The target is a coiled coil domain-containing protein from Burkholderiales.

Target sequence: MTARDTYVENMKLELDKLNDQLAALEAKAAHARQEAHEQYEQELTKLRAHARDALVKFEELTASGEASWHQWVSDMDRMRDAFIQSFHDAKSRL

Starting nanobody, numbered sequentially along the chain: QVQLVESGGGLVQPGGSLRLSCAASGSTVDIRAMGWYRQAPGEQRESVASMLSSGREIYADSVKGRFTISRDNAKNTVALQMNSLKPEDTAVYYCHALGRDQARIGSYWGQGTQVTVSS

Predicted structure:
């Protein structure tokens, strides 16, 4: 197993966990009382944007080859970390 | 589930051309990116060309200027035009799709089609 394969598999698992958490928050928002709906939607909008950005970067990483994949690692890590931070921020406001 | 079916492989002389095609079928998955990988005997599978969901095309350095990827999103098909073929292009070529099934990322592969470049 190459270092690229390991990084890609681990990043997929991390993104899957974050997207599962986003799906759970979507479900929680659907059952929230009326006066909380605007606050949930504000946070969900931010989370969805981070999820989209991380997925696009993951597409770029996955399309890379063994000679070029490491040039995407810094950006991929940054997108994953921003996604994580967005959850921490959302939790503090909800 | 996504099923990917490749076609267009074969035997061709150096300097010749082939066009590979791949169709995705039977899927409720959100197909994000499609592309081509290849593997020669005893070597690792390597990325050849990909079409990302943004429309961005990514090519291996070894095929730039010779190969062109195209995609028909309405039919979920991707094609690889391979020109100026060399013996080192000999490999099994696999169609690949990256998609999203609900919240989870999925990676899907075809069975492969043999391309042989030889006198």
């Amino acid at each position: 197993m190459t270092a690229r394969d390991t990084y890609v598999e681990n990043m997929k698992l991390e993104l899957d966990k974050l997207n599962d958490q986003l799906a759970a928050l979507e479900a929680k928002a659907a059952h929230a009382r009326q006066e909380a709906h605007e606050q949930y939607e504000q946070e969900l909008t931010k989370l969805r944007a981070h999820a989209r950005d991380a997925l696009v970067k993951f597409e770029e990483l996955t399309a890379s080859g063994e000679a070029s994949w490491h040039q995407w690692v810094s950006d991929m890590d940054r997108m994953r970390d921003a996604f994580i931070q967005s959850f921490h921020d959302a939790k503090s406001r909800l | 589930q996504v099923q990917l079916v490749e076609s267009g492989g074969g035997l061709v002389q150096p300097g010749g051309s082939l066009r590979l095609s791949c169709a995705a079928s039977g899927s409720t998955v959100d197909i994000r990116a499609m592309g081509w990988y290849r593997q020669a005997p005893g070597e690792q599978r390597e990325s050849v060309a990909s079409m990302l969901s943004s429309g961005r095309e990514i090519y291996a350095d070894s095929v730039k200027g010779r190969f062109t990827i195209s995609r028909d999103n309405a039919k979920n098909t991707v094609a690889l035009q391979m020109n100026s073929l060399k013996p080192e292009d000999t490999a099994v070529y696999y169609c690949h799709a990256l998609g999203r099934d609900q919240a989870r990322i999925g990676s899907y592969w075809g069975q492969g089609t043999q391309v042989t470049v030889s006198s």

All the structures and binding outcomes here are in silico predictions, not measurements.

The first mutant, I105V, ranks worse than the starting nanobody. In the binder's CDR3, I105 lies against target residues K12, L15, L55 and F58. Valine keeps a backbone hydrogen bond to D16 and adds one to K12, but it is a carbon shorter and stops packing against K12 and L15. It probably leaves this largely hydrophobic patch underfilled.

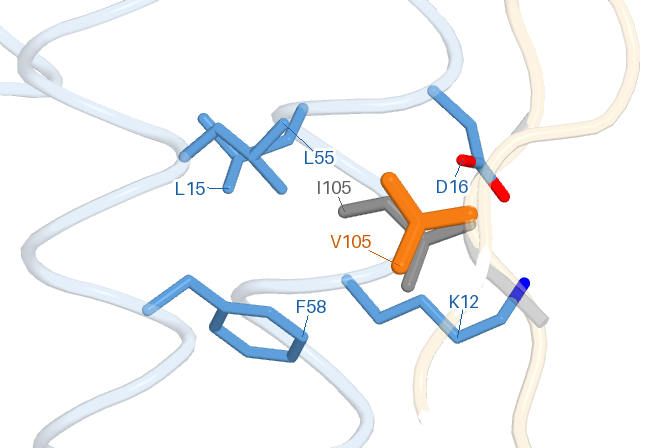
I105V near target K12, L15, D16, L55 and F58, with the old side chain in gray, the new one in orange and target residues in blue. In every panel, a dashed line is a polar contact in that particular model; only those that persist from model to model count as bonds in the text.

I58P, in CDR2, is predicted to be beneficial, and this mutant becomes the parent sequence, the design on which later mutations are made and judged. Isoleucine rests against target A63, whereas proline only grazes it. Nearby, binder R56 trades packing against target W72 for packing against E60. Proline may stiffen the backbone in a useful shape, but the contacts offer no clear explanation.

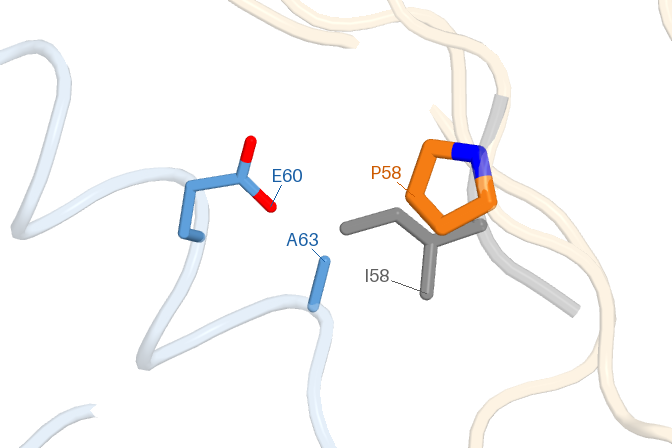
I58P, with target E60 and A63.

With S107F, predicted affinity increases, and the mutation joins the parent sequence. The serine in CDR3 has no lasting contact with the target, while phenylalanine reaches target V8, K12, F58 and T62. The likely benefit is that the ring buries nonpolar surface right beside the patch that binder I105 already covers.

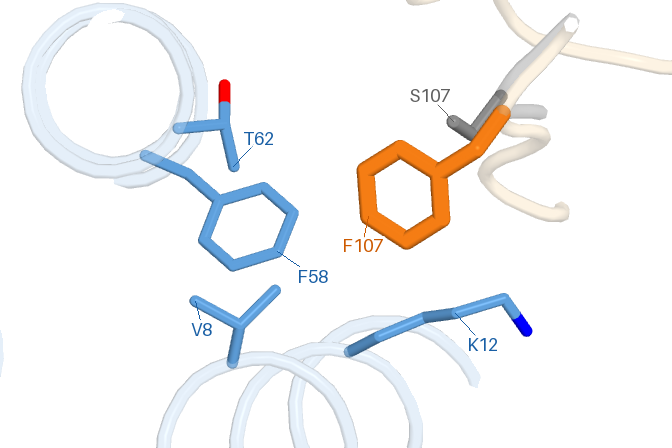
S107F, with target V8, K12, F58 and T62.

P58I+I105S ranks far worse than the parent sequence. The model cannot place this binder with confidence, so there are no new contacts to read. One mutation restores the original isoleucine in CDR2, and the other puts a small polar group where I105 meets target L15, L55 and F58. Serine is the stronger suspect, since earlier designs dock with I58, but this pair does not separate the two.

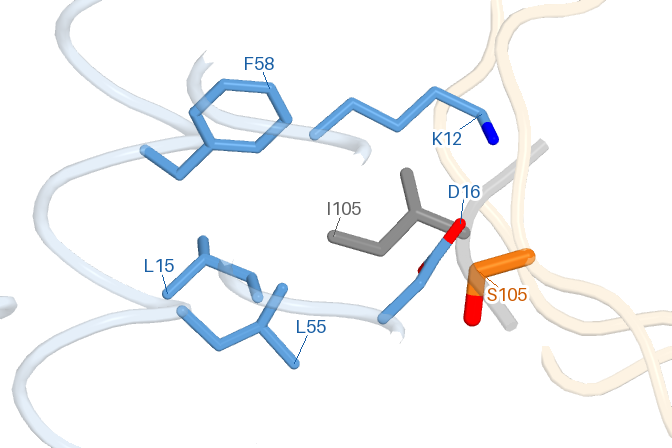
I105S, with the mutant laid onto the earlier design's pose, near target K12, L15, D16, L55 and F58.

R32Y is predicted to destabilize the complex considerably. In CDR1, R32 both leans on target L55 and forms a salt bridge with target E59. Tyrosine touches both residues but has no positive charge to offer the glutamate, and binder I105 also loses its hold on L55. This position appears to need the charge pairing as well as the packing.

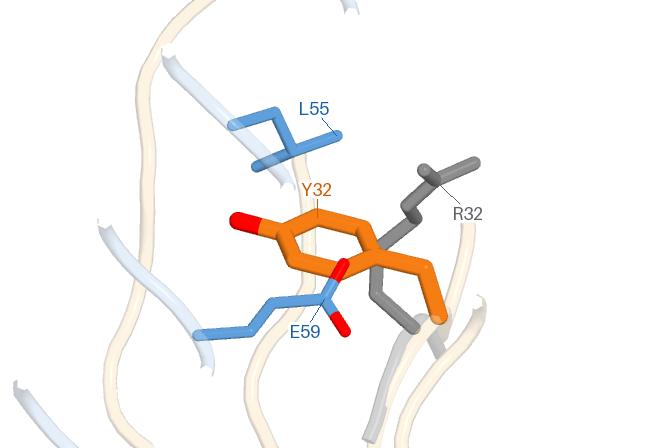
R32Y, with target L55 and E59.

R100L+A103P comes out ahead in the prediction, and both CDR3 mutations are carried forward. Leucine sits against target L55, as arginine does. Alanine touches only target N19, while proline covers N19, D20 and A23 and makes a backbone hydrogen bond to N19. Leucine is a natural neighbor for L55, and proline may steady the loop against the helix. The visible gains are at 103, though neither mutation is tested alone.

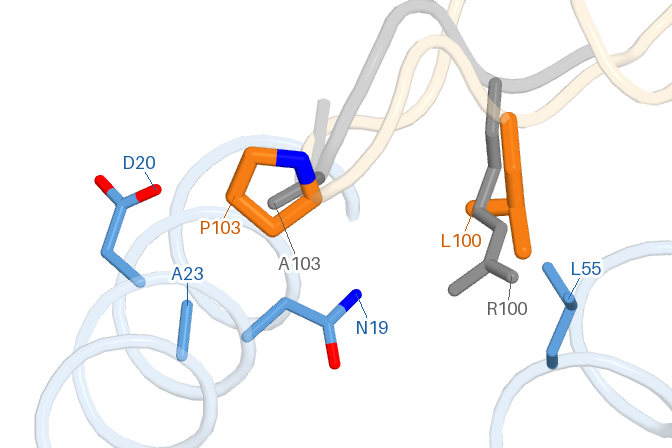
R100L+A103P, with target N19, D20, A23 and L55.

Predicted affinity decreases sharply for R32P+L52R. Proline at 32 still touches target L55 but gives up the salt bridge to E59. In CDR2, the new arginine keeps the leucine's contacts with target E59 and E60, adds A63 and forms a salt bridge with E60. The binder's framework Y37 also loses a hydrogen bond to target R4. Either mutation could be at fault, although the lost E59 pairing echoes R32Y.

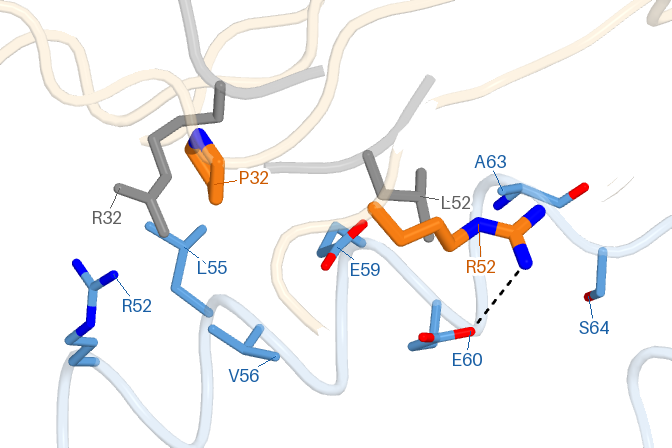
R32P+L52R, with the target's own R52, L55, V56, E59, E60, A63 and S64.

P103F+I105L falls behind the parent sequence in the prediction. Phenylalanine at 103 stays against target N19 and A23 but lacks the proline's D20 contact and its hydrogen bond to N19. Leucine at 105 keeps both backbone hydrogen bonds yet misses target L55, and binder L98 slips off target T62. Both new residues are hydrophobic, so shape seems to matter too, at one position or both.

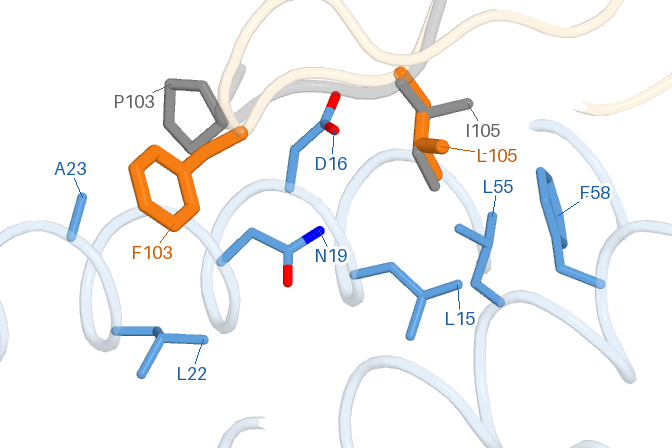
P103F+I105L, with target L15, D16, N19, L22, A23, L55 and F58.

L100K is predicted to be neutral, so the parent sequence keeps its leucine. Lysine exchanges packing against target L55 for glancing contact with L55 and N19. Elsewhere, binder P103 loses its hydrogen bond to target N19, and binder Q44 picks up target T2. Position 100 seems fairly tolerant, which hints that proline is the more useful half of R100L+A103P.

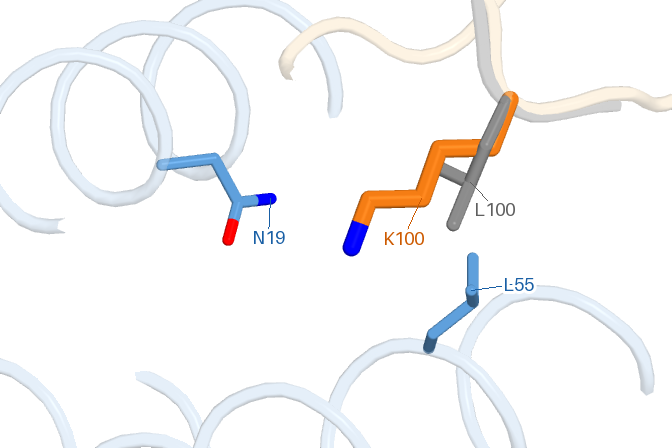
L100K, with target N19 and L55.

R56P ranks much worse. This CDR2 arginine lies along target E60 and forms a salt bridge with it, whereas proline makes no stable contact. Its neighbors suffer too: binder L52 stops packing against target E59, and binder S53 loses its backbone hydrogen bond to the same glutamate. Proline probably distorts the loop as well as removing the charge.

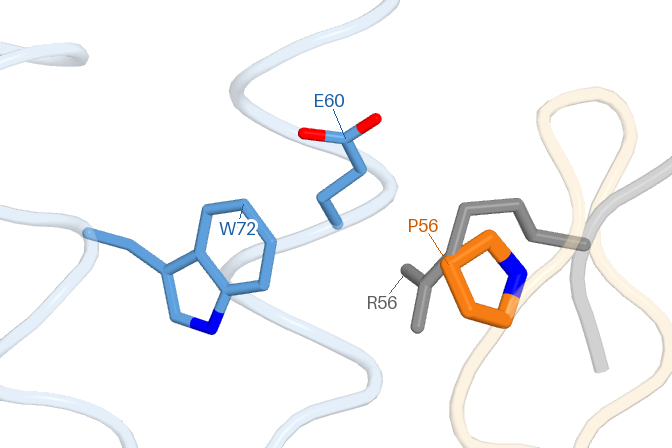
R56P, with target E60 and W72.

L52S is predicted to be strongly deleterious, leaving no reliable binding pose. In the parent sequence, this CDR2 leucine lies against target E59 and E60. Glutamates have nonpolar stems beneath their charged tips, and a leucine can cover them. Serine is presumably too small and polar to do so, even though the surface is acidic.

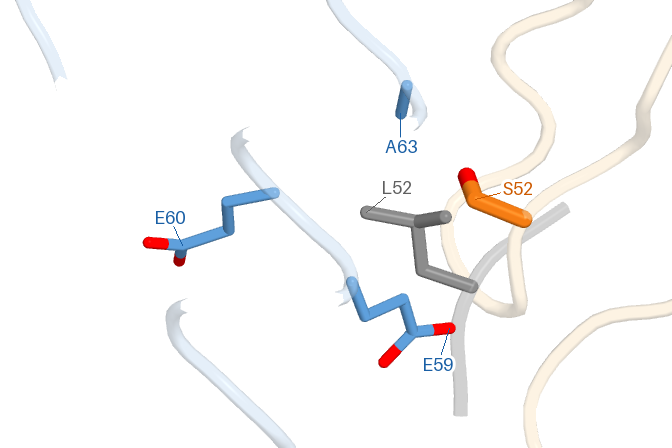
L52S, with target E59, E60 and A63.

L100K+I105S comes out far behind in the prediction, again without a dependable placement on the target. Because L100K alone changes little, the loss most likely comes from I105S. As in P58I+I105S, the binder gives up the side chain that spans target K12, L15, L55 and F58, which suggests that I105 anchors the pose.

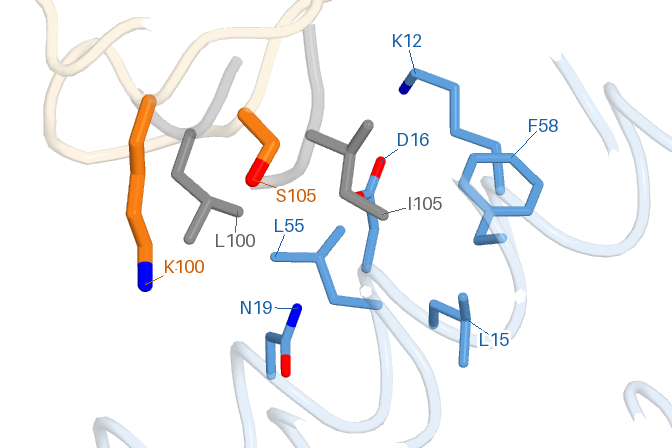
L100K+I105S laid onto the earlier design's pose, with target K12, L15, D16, N19, L55 and F58.

I105P brings a large drop in predicted affinity. Proline still touches target L55 and F58 and keeps the backbone hydrogen bond to K12, but the packing against K12 and L15 and the hydrogen bond to D16 are gone. Binder A33, L98 and P103 lose contacts as well. With a short ring and no backbone NH to donate, proline seems unable to replace either the isoleucine's side chain or its main chain.

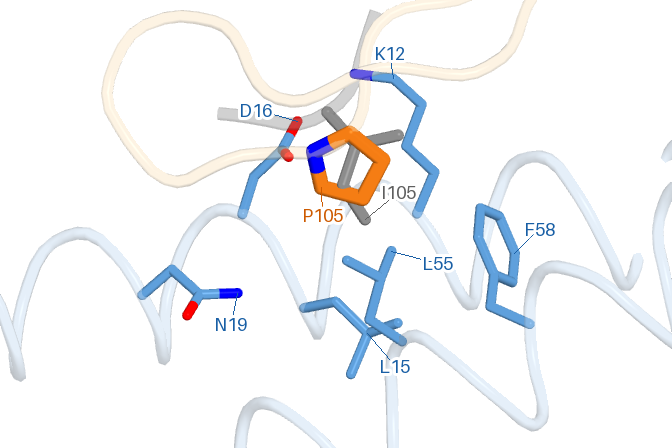
I105P, with target K12, L15, D16, N19, L55 and F58.

L98P is also predicted to destabilize the complex severely. Near the start of CDR3, L98 rests on target F58, E59 and T62, while proline just brushes E59. Binder R32 loses both its L55 contact and its salt bridge to E59, and binder Y37 loses its hydrogen bond to target R4. The spread of these losses suggests that the leucine, or the backbone shape it allows, supports the surrounding interface.

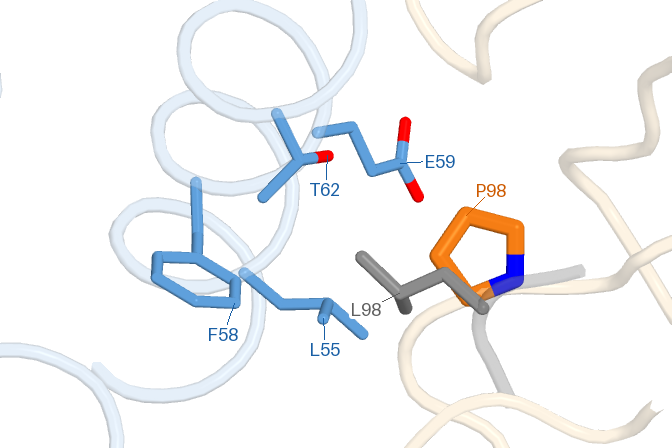
L98P, with target L55, F58, E59 and T62.

R56K+F107H ranks worse than the parent sequence. Lysine preserves the salt bridge to target E60, though not the arginine's packing. Histidine, smaller and more polar than phenylalanine, keeps target T62 but loses V8, K12 and F58. The contacts from binder Y37 to R4 and from binder L98 to T62 also disappear. More is lost at 107, but the lysine may share the blame.

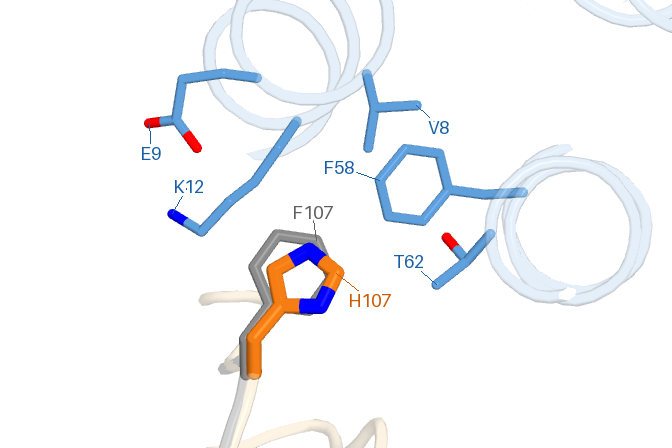
F107H, with target V8, E9, K12, F58 and T62.

G99A+P103R is predicted to be deleterious. Neither glycine nor alanine at 99 holds a contact with the target. Arginine at 103 keeps target A23 and reaches a new salt bridge with E26, but abandons the proline's contacts with N19 and D20. An exposed salt bridge may be a poor trade for that close fit, or the alanine may strain CDR3 where glycine lets it bend.

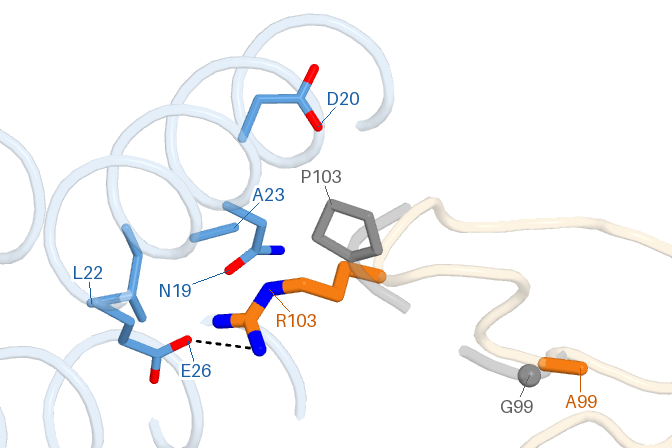
G99A+P103R, with target N19, D20, L22, A23 and E26.

For L52F+F107Y, predicted affinity decreases steeply. Phenylalanine at 52 keeps target E59 and E60 and adds A63. Tyrosine at 107 leaves the V8, K12, F58 and T62 patch altogether, instead touching E59 and hydrogen bonding to it. Binder R32 loses its salt bridge to E59, and framework residues Y37 and S47 lose hydrogen bonds to target R4 and A63. The binder appears to shift, perhaps because of the bulk at 52 or the hydroxyl at 107.

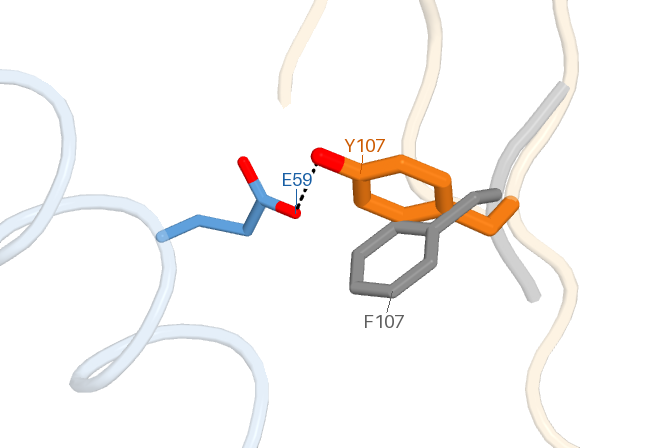
F107Y and target E59, with the old binder laid onto the new pose.

S54N ranks about level with the parent sequence and is not kept. The CDR2 serine only skims target E59, and asparagine has similarly faint contact with V56, E59 and E60. This position seems to sit at the rim of the interface, where one small polar residue serves as well as the other.

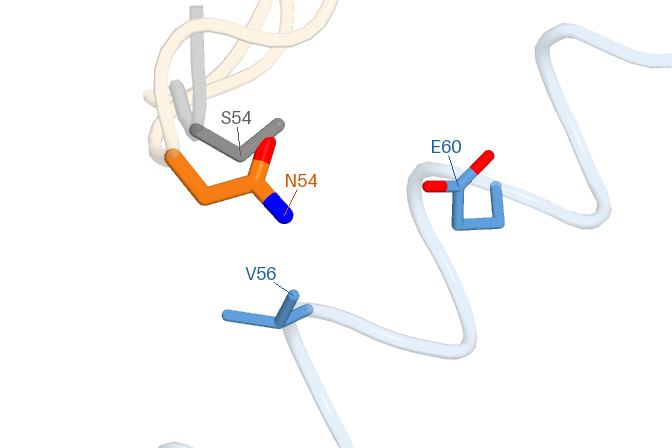
S54N, with target V56 and E60.

The best design overall carries I58P+R100L+A103P+S107F. It ranks far better than the starting nanobody, and its interface is predicted with confidence.

Final sequence: QVQLVESGGGLVQPGGSLRLSCAASGSTVDIRAMGWYRQAPGEQRESVASMLSSGREPYADSVKGRFTISRDNAKNTVALQMNSLKPEDTAVYYCHALGLDQPRIGFYWGQGTQVTVSS

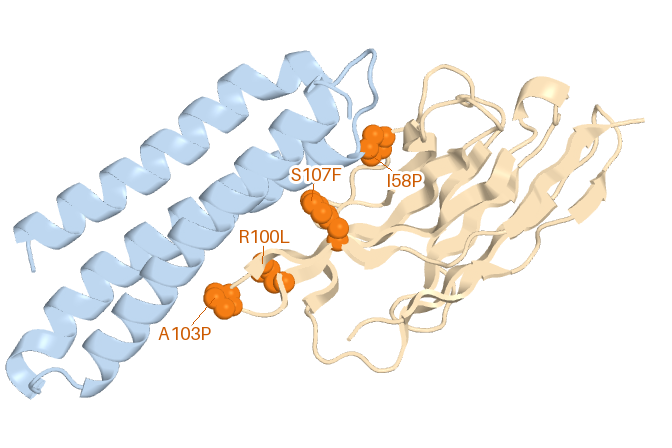
The whole final complex, with the target in pale blue, the binder in pale orange and the side chains that differ from the start as orange spheres.

Against this target, the predictions favor well-fitted hydrophobic side chains over the helical surface formed by target V8, K12, L15, L55, F58 and T62. Binder 105 does best as isoleucine, with its backbone hydrogen bonded to target K12 and D16. Phenylalanine at 107 and leucine at 98 extend that cover.

At the target's acidic pair, the predictions favor binder R32 opposite E59 and binder R56 opposite E60, with leucine at 52 lying across both glutamates. Proline at binder 103 suits the stretch around target N19, D20 and A23, and proline at 58 helps for less obvious reasons. Binder 54 and 100 look more forgiving. Binder R104, S53, Y37 and S47 add polar contacts in the final model, though none is tested by mutation.

The changes to avoid, going by these predictions, are shorter or polar residues at 105, serine at 52, loss of the positive charge at 32, and proline at 56, 98 or 105, where it replaces a side chain that holds the target. Mutants that gain a salt bridge while giving up established contacts also fall behind, so the predictions favor keeping those contacts and adding nonpolar packing beside them.